Antibody recognition of a DUF1330 protein from Reichenbachiella

A glutamate on one helix of the DUF1330 domain-containing protein from Reichenbachiella sp. lay where CDR-H1 and CDR-H2 of an antibody Fv converged, within a largely helical site. All structures and binding outcomes described here were predicted computationally, and none was measured in an assay.

Target sequence: MEKVILVVLATINPLEKEAANHYMTQANEMFKSVGAKPLYKYPLEKQFIGKLNIQMTAAIEFPNQKSFDAVFESEAYQQLIPDREKGFSFLNAYISKPAAK

Starting Fv: VH: EVQLVQSGAEVKKPGASVKVSCKASGYTDIYLHTHWVRQAPGQGLEWMGRIKSHSGETNYAQKFQGRVTMTRDTSISTAYMELSRLRSDDTAVYYCARANLDYWGQGTLVTVSS VL: QSVLTQPPSVSEAPRQRVTISCSGSSSNIEGYNIHWYQQLPGKAPKLLIYYNNNRRAGVSDRFSGSKSGTSASLAISGLQSEDEADYYCAAYDSSLSAIVFGGGTKLTVL

Folding the sequences together gives this model.
């Protein structure tokens, strides 16, 4: 089964840190429950090149597409969407796959 | 901006069917559920069911089992609700809503009269 | 009859506080999150409170939610005329495998 990589670029809304933290905590528990593993999470300290103001990046590896779908199609995830919208002033997420070896 | 835009008002006779559409825009997340909720004149909100946009899996309220069919066309980001064997007490405004009911369409008035 | 029970109406004077109750059971409120919706006359419902006590972005801090056991409450402080609306609670119910709404509460600001 081919693994699926979720790549996230985000900026937390500083006025809504509690919502952002709740979303991240609950989403990470759902990721863990399907065997997904964090690959990295970094704050972005200083913009070096470009115009997009992003303050953090992360990647999560899912065992397969079915586990990815199970999380993001779940009733539990649907309930977190208001926290995601409130807690992040910017959030883009991308579905990718592991680099070939 | 997130928008759910529904098809226009309809007038039907008892025994007929109606199919209401709900076109989503302003977001790219294809994993969101679409719910259907109706409201008879002067009455409260009544959940009819939901469809998972990605899988197409449906869950209908028991009251509507056998009369309601929910479908979607992911290529045009549109969900549909069809209600058959209409009767006068099906006169209501029909709403679609996404996810855990965080955004709602404008409503579609369906009038069933003889 | 609604699975979730709300008073049909409540009223209170401007600038005062009102509480709207929602009573359920172990198959819904006790085990699952509750949400609150505001419906202004002639408009679609709008999510106010999600996940028991979280305000949606843009909702005034005059609105608050709480849950205890099989009951939940929506409180509105500093009442204003624009708060006049119908208010609905909603939750998943495991015995019905469905979302259930309360019967709605009409708020009047006198």
């Amino acid at each position: 089964m081919e693994k699926v990589i979720l790549v996230v670029l985000a900026t937390i809304n500083p006025l809504e840190k509690e919502a952002a933290n709740h979303y991240m905590t609950q989403a990470n528990e759902m990721f863990k429950s399907v065997g997904a593993k964090p690959l990295y999470k970094y704050p972005l300290e200083k913009q070096f090149i470009g115009k997009l103001n992003i303050q953090m990046t992360a990647a999560i590896e899912f065992p397969n597409q079915k586990s990815f779908d199970a999380v993001f199609e779940s009733e539990a995830y649907q309930q977190l969407i208001p926290d995601r919208e409130k807690g992040f002033s910017f959030l883009n997420a991308y579905i990718s796959k592991p680099a070939a070896k | 901006e997130v928008q759910l835009v529904q098809s226009g008002a309809e007038v039907k006779k008892p025994g007929a069917s109606v199919k209401v559409s709900c076109k989503a825009s302003g977001y790219t997340d294809i994993y969101l559920h679409t719910h259907w909720v109706r409201q008879a004149p002067g009455q409260g909100l009544e959940w009819m069911g939901r469809i998972k946009s990605h899988s197409g899996e449906t869950n209908y309220a028991q009251k509507f089992q056998g009369r309601v069919t929910m479908t979607r066309d992911t290529s045009i980001s549109t969900a549909y609700m069809e209600l058959s064997r209409l009767r006068s007490d099906d006169t209501a405004v029909y709403y679609c809503a996404r996810a855990n009911l965080d955004y709602w369409g404008q409503g579609t008035l369906v009038t069933v009269s003889s | 009859q609604s699975v979730l029970t709300q008073p049909p109406s409540v009223s209170e004077a401007p600038r005062q506080r009102v509480t709207i109750s929602c009573s359920g059971s172990s198959s819904n409120i006790e085990g699952y999150n509750i949400h609150w919706y505001q419906q202004l006359p002639g408009k679609a419902p709008k999510l106010l409170i999600y996940y028991n006590n979280n305000r949606r972005a843009g909702v005034s801090d005059r609105f608050s939610g709480s849950k205890s056991g099989t009951s939940a409450s929506l409180a509105i402080s500093g009442l204003q005329s624009e708060d006049e609306a119908d208010y609905y609670c909603a939750a998943y119910d495991s015995s019905l495998s469905a979302i259930v709404f309360g019967g709605g509460t009409k708020l009047t600001v006198l």

Numbering is sequential along each chain, not by an antibody scheme. Binder residues are marked VH or VL, and unmarked residues, such as that glutamate, Glu73, belong to the target. Each design was made from and compared with the best so far, called the template.

The first design changed VH Tyr31 to Lys and VL Tyr51 to Ser. The VH tyrosine had lain against Phe68, Asp69, Phe72 and Glu73, hydrogen bonding to Gln65 and Asp69, while the VL tyrosine had touched His22 and Gln79. Our model suggested that the pair greatly hindered recognition. No reliable pose emerged, and neither edit could be singled out.

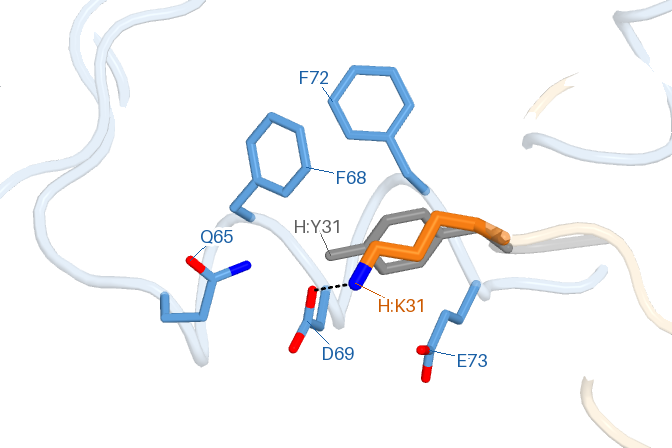
VH Tyr31 to Lys beside Gln65, Phe68, Asp69, Phe72 and Glu73, with the old side chain gray, the new one orange and target residues blue. These views use one predicted model apiece and draw its polar contacts as dashes; the text counts only contacts that most of the models share.

Next, VL Tyr51 to Asp alone replaced the ring resting on His22 and Gln79. Binding was expected to fall far below that of the template. The complex could not be modelled with confidence, but a short, charged side chain presumably substituted poorly for a broad aromatic surface.

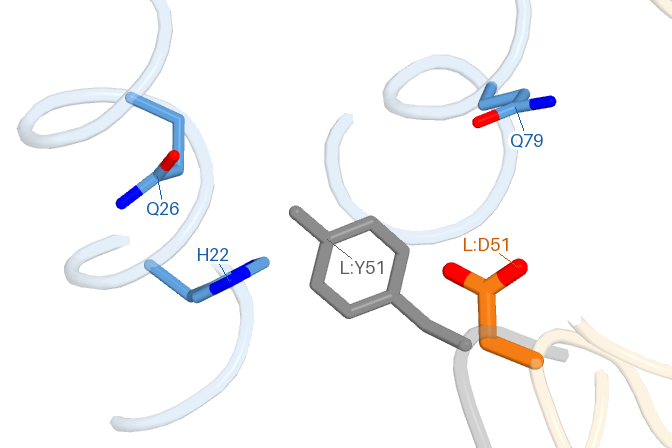
VL Tyr51 to Asp, with His22, Gln26 and Gln79.

VH Asn100 to Arg and VL Ala57 to Phe altered residues touching Gln79 and Lys86, respectively. All told, this variant was predicted to bind more weakly. The arginine paired with Glu75 and lay along Gln78 and Gln79, and the phenylalanine still met Lys86. However, the salt bridge from VH Arg98 to Glu85 disappeared, which may have outweighed these contacts.

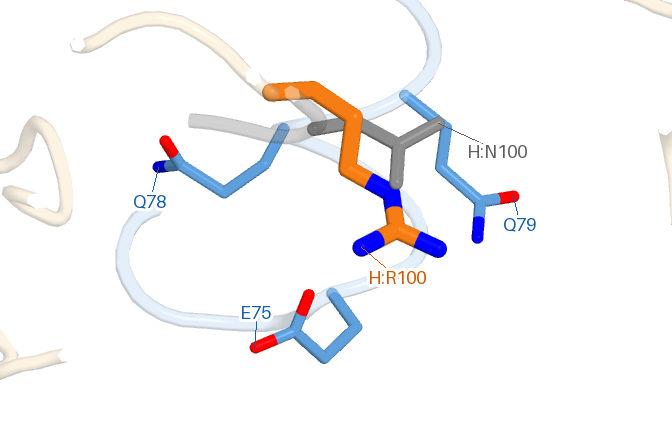
VH Asn100 to Arg, with Glu75, Gln78 and Gln79.

VH Thr34 to Gln, at a position with no steady target contact, was combined with VH Asn100 to Ala, beside Gln79. The model suggested that these edits enhanced recognition, and both entered the template. The alanine still touched Gln79, and the glutamine made no lasting contact. A small side chain may have fitted better against the helix, but the contacts did not explain the gain or assign it to either edit.

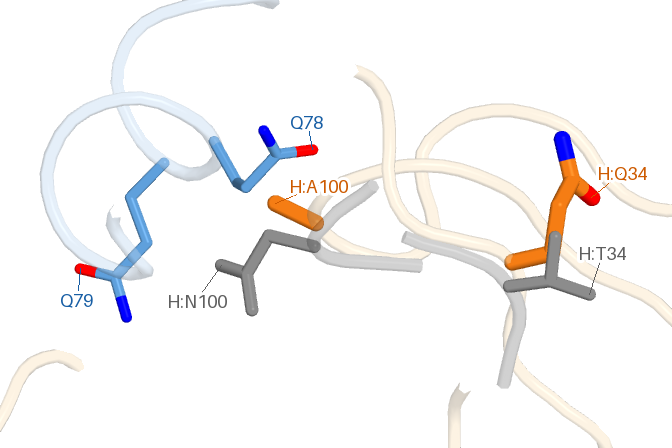
VH Asn100 to Ala and VH Thr34 to Gln, with Gln78 and Gln79.

VH Arg98 to Tyr replaced the CDR-H3 residue that formed a salt bridge with Glu85. Binding was expected to decrease relative to the template. The tyrosine found no steady partner, VH Leu32 left Ile81, and VH Asp102 no longer lay near Glu85. Losing the charge pair was the likeliest cost.

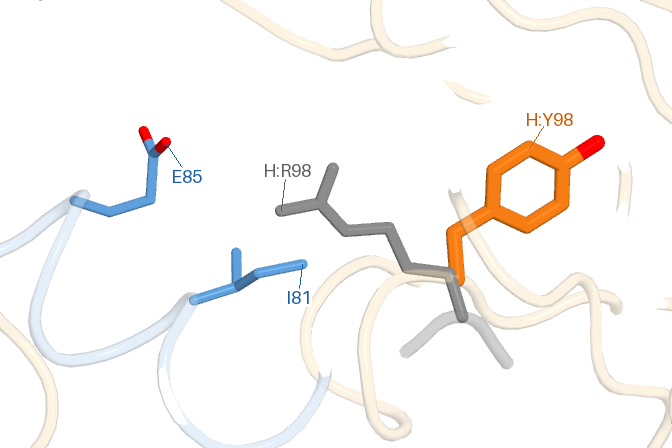
VH Arg98 to Tyr, with Ile81 and Glu85.

VH Tyr103 to Gln and VL Arg55 to His changed one residue that grazed Glu85 and another with a backbone hydrogen bond to Lys86. Overall, predicted binding was about the same, and the template was kept. The glutamine made no stable contact, while the histidine preserved the backbone bond, which needs no particular side chain. VH Leu32 again left Ile81, suggesting that this contact mattered less than the VH Arg98 salt bridge.

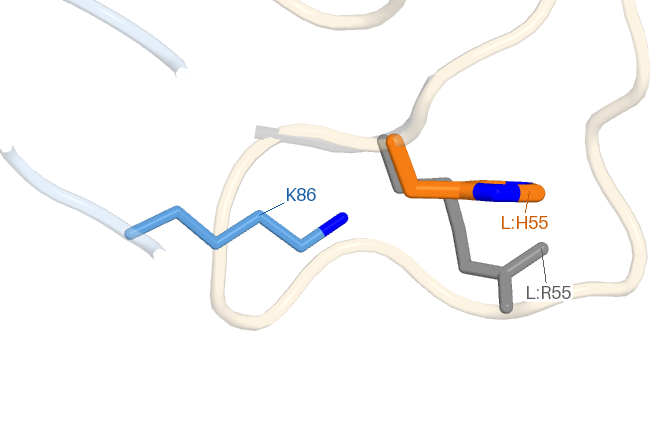
VL Arg55 to His, with Lys86.

VH Tyr31 to Lys was then made alone, replacing the ring that lay against Phe68 and Phe72 and bonded to Gln65 and Asp69. Our model suggested that it severely hindered recognition. The lysine formed salt bridges with Asp69 and Glu73 but lost Gln65 and Phe68, and CDR-H2 gave up some contact with Glu73. Complementary charge apparently could not replace the combined packing and hydrogen bonding of tyrosine.

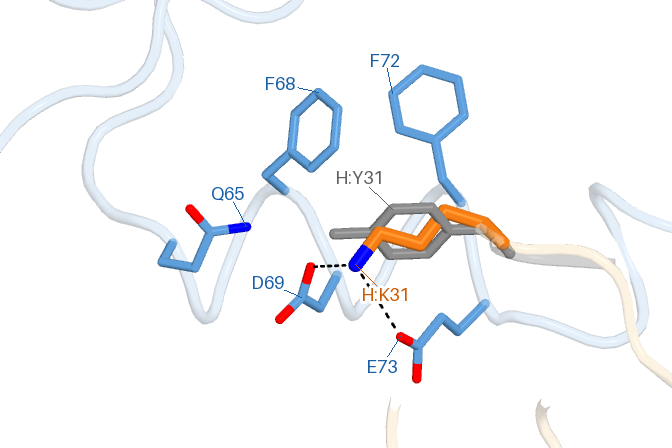
VH Tyr31 to Lys, with Gln65, Phe68, Asp69, Phe72 and Glu73.

VH Arg50 to Tyr replaced a salt bridge partner of Glu75, and the accompanying VH Asp102 to Phe removed a negative charge close to Glu85. With both edits, binding was expected to decrease. The tyrosine hydrogen bonded to Glu75, the phenylalanine covered Pro82 and Glu85, and VH Tyr103 also engaged Glu85. VH Arg98 lost its salt bridge to that glutamate, however, so the rearranged loop may have made a poor exchange.

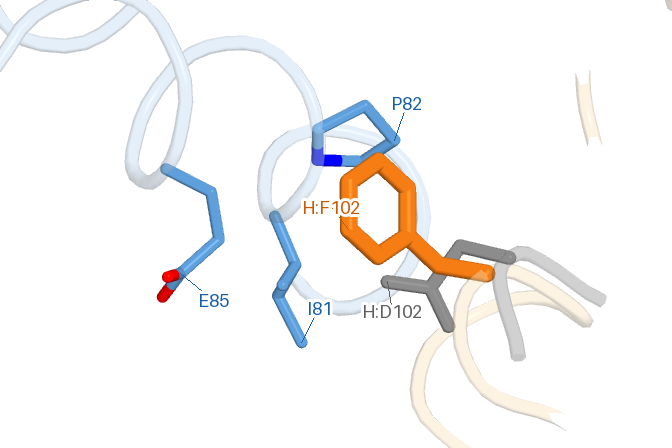
VH Asp102 to Phe, with Ile81, Pro82 and Glu85.

VH Tyr31 to Arg and VL Tyr51 to His revisited the two tyrosines, one beside Phe68 and Phe72, the other now against His22, Gln79 and Leu80. On balance, the variant bound more weakly in the model. The arginine paired with Asp69 but missed Gln65 and Phe68, while the histidine hydrogen bonded to Gln79 but lost His22 and Leu80. New polar bonds seemingly did not repay the lost packing.

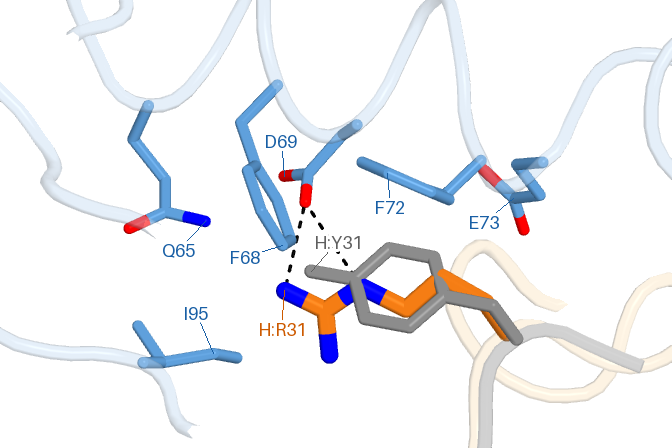
VH Tyr31 to Arg, with Gln65, Phe68, Asp69, Phe72, Glu73 and Ile95.

In CDR-H2, VH Ser55 to Arg was paired with VH Glu57 to Arg. The serine had hydrogen bonded to Glu73, whereas VH Glu57 had no regular partner. The model suggested enhanced recognition, and this design became the template. Both arginines formed salt bridges with Asp69, VH Arg57 also paired with Glu73, and VH Ser53 gained a hydrogen bond to Glu73. A more positive loop probably suited this acidic patch, although the separate contributions were unresolved.

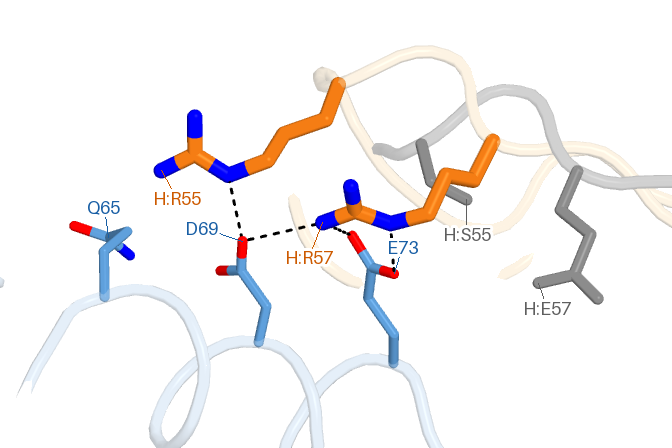
VH Ser55 to Arg and VH Glu57 to Arg, with Gln65, Asp69 and Glu73.

VH Arg98 to Tyr, at the partner of Glu85, was next joined by VH Ala100 to Gly, which removed a methyl group beside Gln78 and Gln79. Binding was expected to drop relative to the template. The tyrosine held no steady contact, and the glycine only brushed Pro82. VH Tyr27 gained hydrogen bonds to Arg84 and Glu85, apparently too little to offset the missing salt bridge and packing.

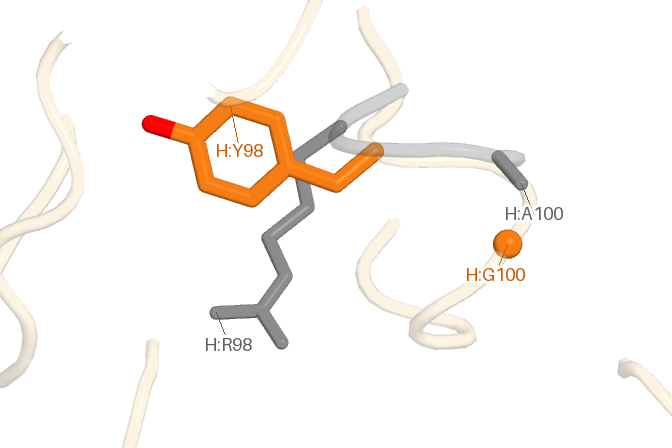
VH Ala100 to Gly and VH Arg98 to Tyr, with the old binder laid onto the new pose and no target residue near enough to draw.

VH Ser53 to Phe replaced a small residue that touched and hydrogen bonded to Glu73. All told, the variant was predicted to bind far more weakly. The phenylalanine did not engage the target, and its neighbours suffered: VH Lys52 lost Glu73, VH Arg55 lost Gln65, and VH Arg57 lost its salt bridge to Asp69. The bulky ring probably disturbed the seating of the loop.

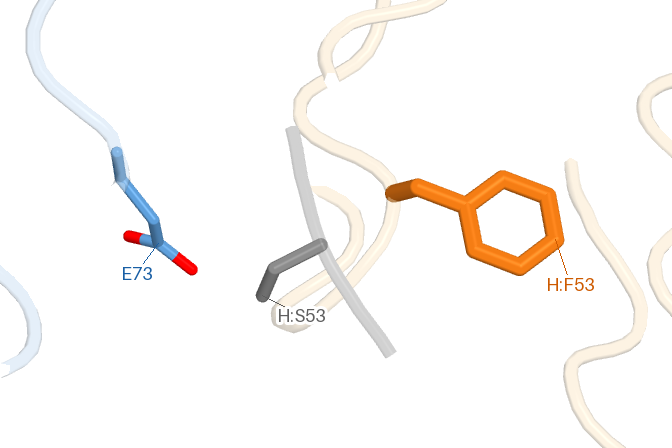
VH Ser53 to Phe, with Glu73.

VL Asn54 to Arg lengthened a CDR-L2 residue that had made no consistent contact. Our model suggested that the edit enhanced recognition, and it was carried forward. The arginine formed salt bridges with Glu18 and Asp83 and lay against His22, while VL Tyr51 regained a contact with Leu80. Its reach and charge likely recruited acidic groups that asparagine could not use.

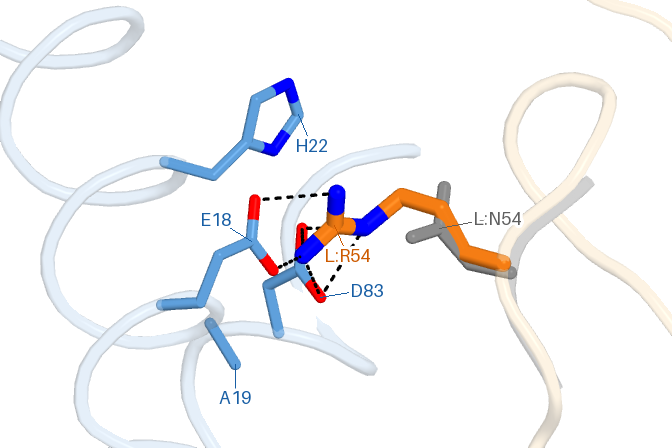
VL Asn54 to Arg, with Glu18, Ala19, His22 and Asp83.

VH Arg98 to Phe and VL Ile99 to Val changed the partner of Glu85 and a residue that just reached Glu75. For this variant, binding was expected to decrease. Neither new side chain kept a steady contact, and packing on Gln78 and Gln79 thinned. As with tyrosine at VH position 98, the absent salt bridge was a plausible cause.

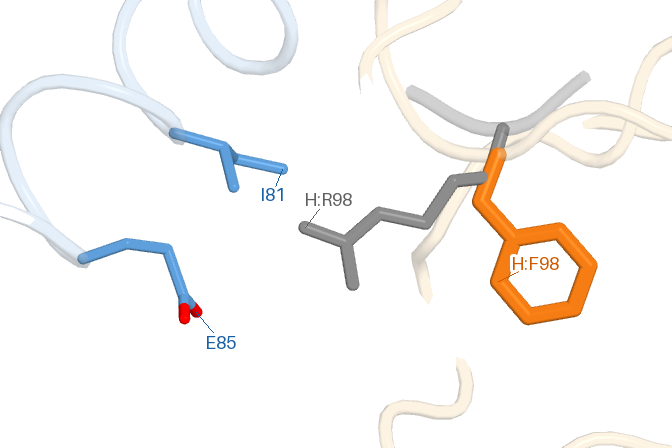
VH Arg98 to Phe, with Ile81 and Glu85.

VH Leu32 to Ala and VH Ser53 to Ile altered residues contacting Ile81 and Glu73, respectively. Taken together, they gave much weaker computed binding. The alanine only skimmed Gln78, and the isoleucine had no stable partner. VH Arg55 traded its packing on Gln65 and Asp69 for a salt bridge to Glu73, and VH Asp29 lost its bridge to Arg84. Bulk at VH position 53 may again have unsettled CDR-H2, though the shortened leucine could have contributed.

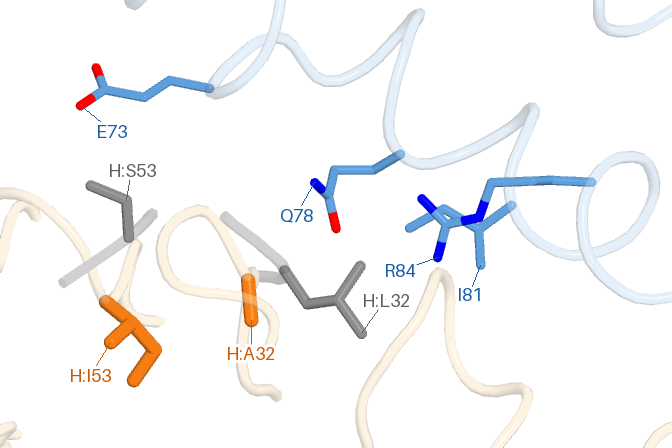
VH Leu32 to Ala and VH Ser53 to Ile, with Glu73, Gln78, Ile81 and Arg84.

VH Arg50 to Asn shortened the residue paired with Glu75. The model suggested that recognition was essentially unaffected, and the template was retained. The asparagine made no persistent contact, implying that this salt bridge added little, perhaps because its attraction barely exceeded the cost of shedding water.

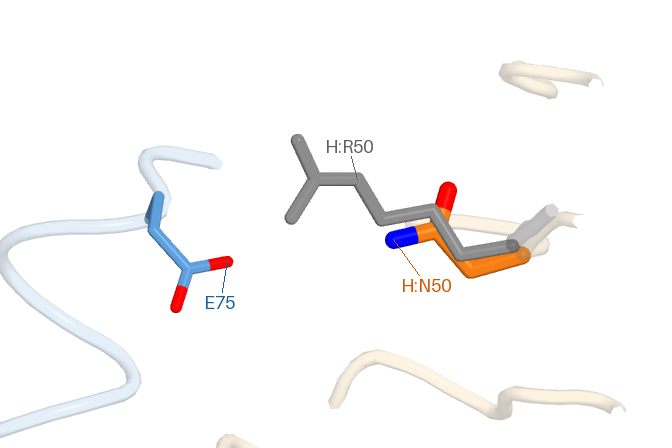
VH Arg50 to Asn, with Glu75.

The best design overall carried VH Thr34 to Gln, VH Ser55 to Arg, VH Glu57 to Arg, VH Asn100 to Ala and VL Asn54 to Arg. It was predicted to bind far better than the starting Fv, with a confidently modelled interface.

Final Fv: VH: EVQLVQSGAEVKKPGASVKVSCKASGYTDIYLHQHWVRQAPGQGLEWMGRIKSHRGRTNYAQKFQGRVTMTRDTSISTAYMELSRLRSDDTAVYYCARAALDYWGQGTLVTVSS VL: QSVLTQPPSVSEAPRQRVTISCSGSSSNIEGYNIHWYQQLPGKAPKLLIYYNNRRRAGVSDRFSGSKSGTSASLAISGLQSEDEADYYCAAYDSSLSAIVFGGGTKLTVL

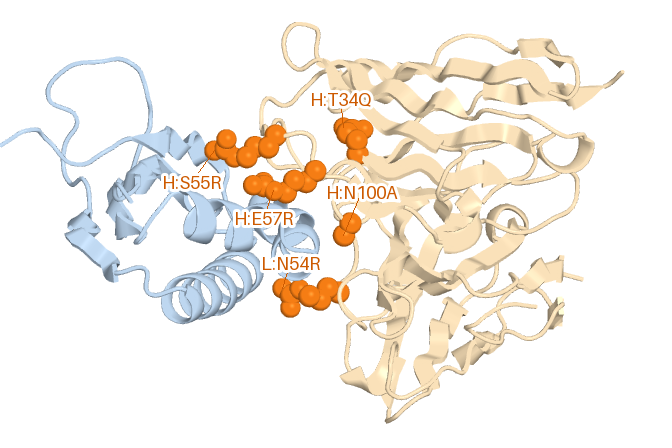
The final complex, with the target pale blue, the binder pale orange and side chains that differ from the start as orange spheres.

The predictions favored a binder that kept its aromatic packing and added positive charge around it. Tyrosine was preferred at VH position 31, against Phe68 and Phe72, and at VL position 51, against His22, Gln79 and Leu80. Arginine suited VH positions 55 and 57, tested together, facing Asp69 and Glu73, as well as VL position 54 facing Glu18 and Asp83, and VH position 98 facing Glu85. Small residues were favored at VH position 53, where serine bonded to Glu73, and more tentatively at VH position 100, where alanine arrived together with VH Gln34. The salt bridge from VH Arg50 to Glu75 appeared dispensable. The edits to avoid, by these predictions, were charged replacements for either tyrosine, bulky hydrophobic residues at VH position 53, and changes that separated VH Arg98 from Glu85.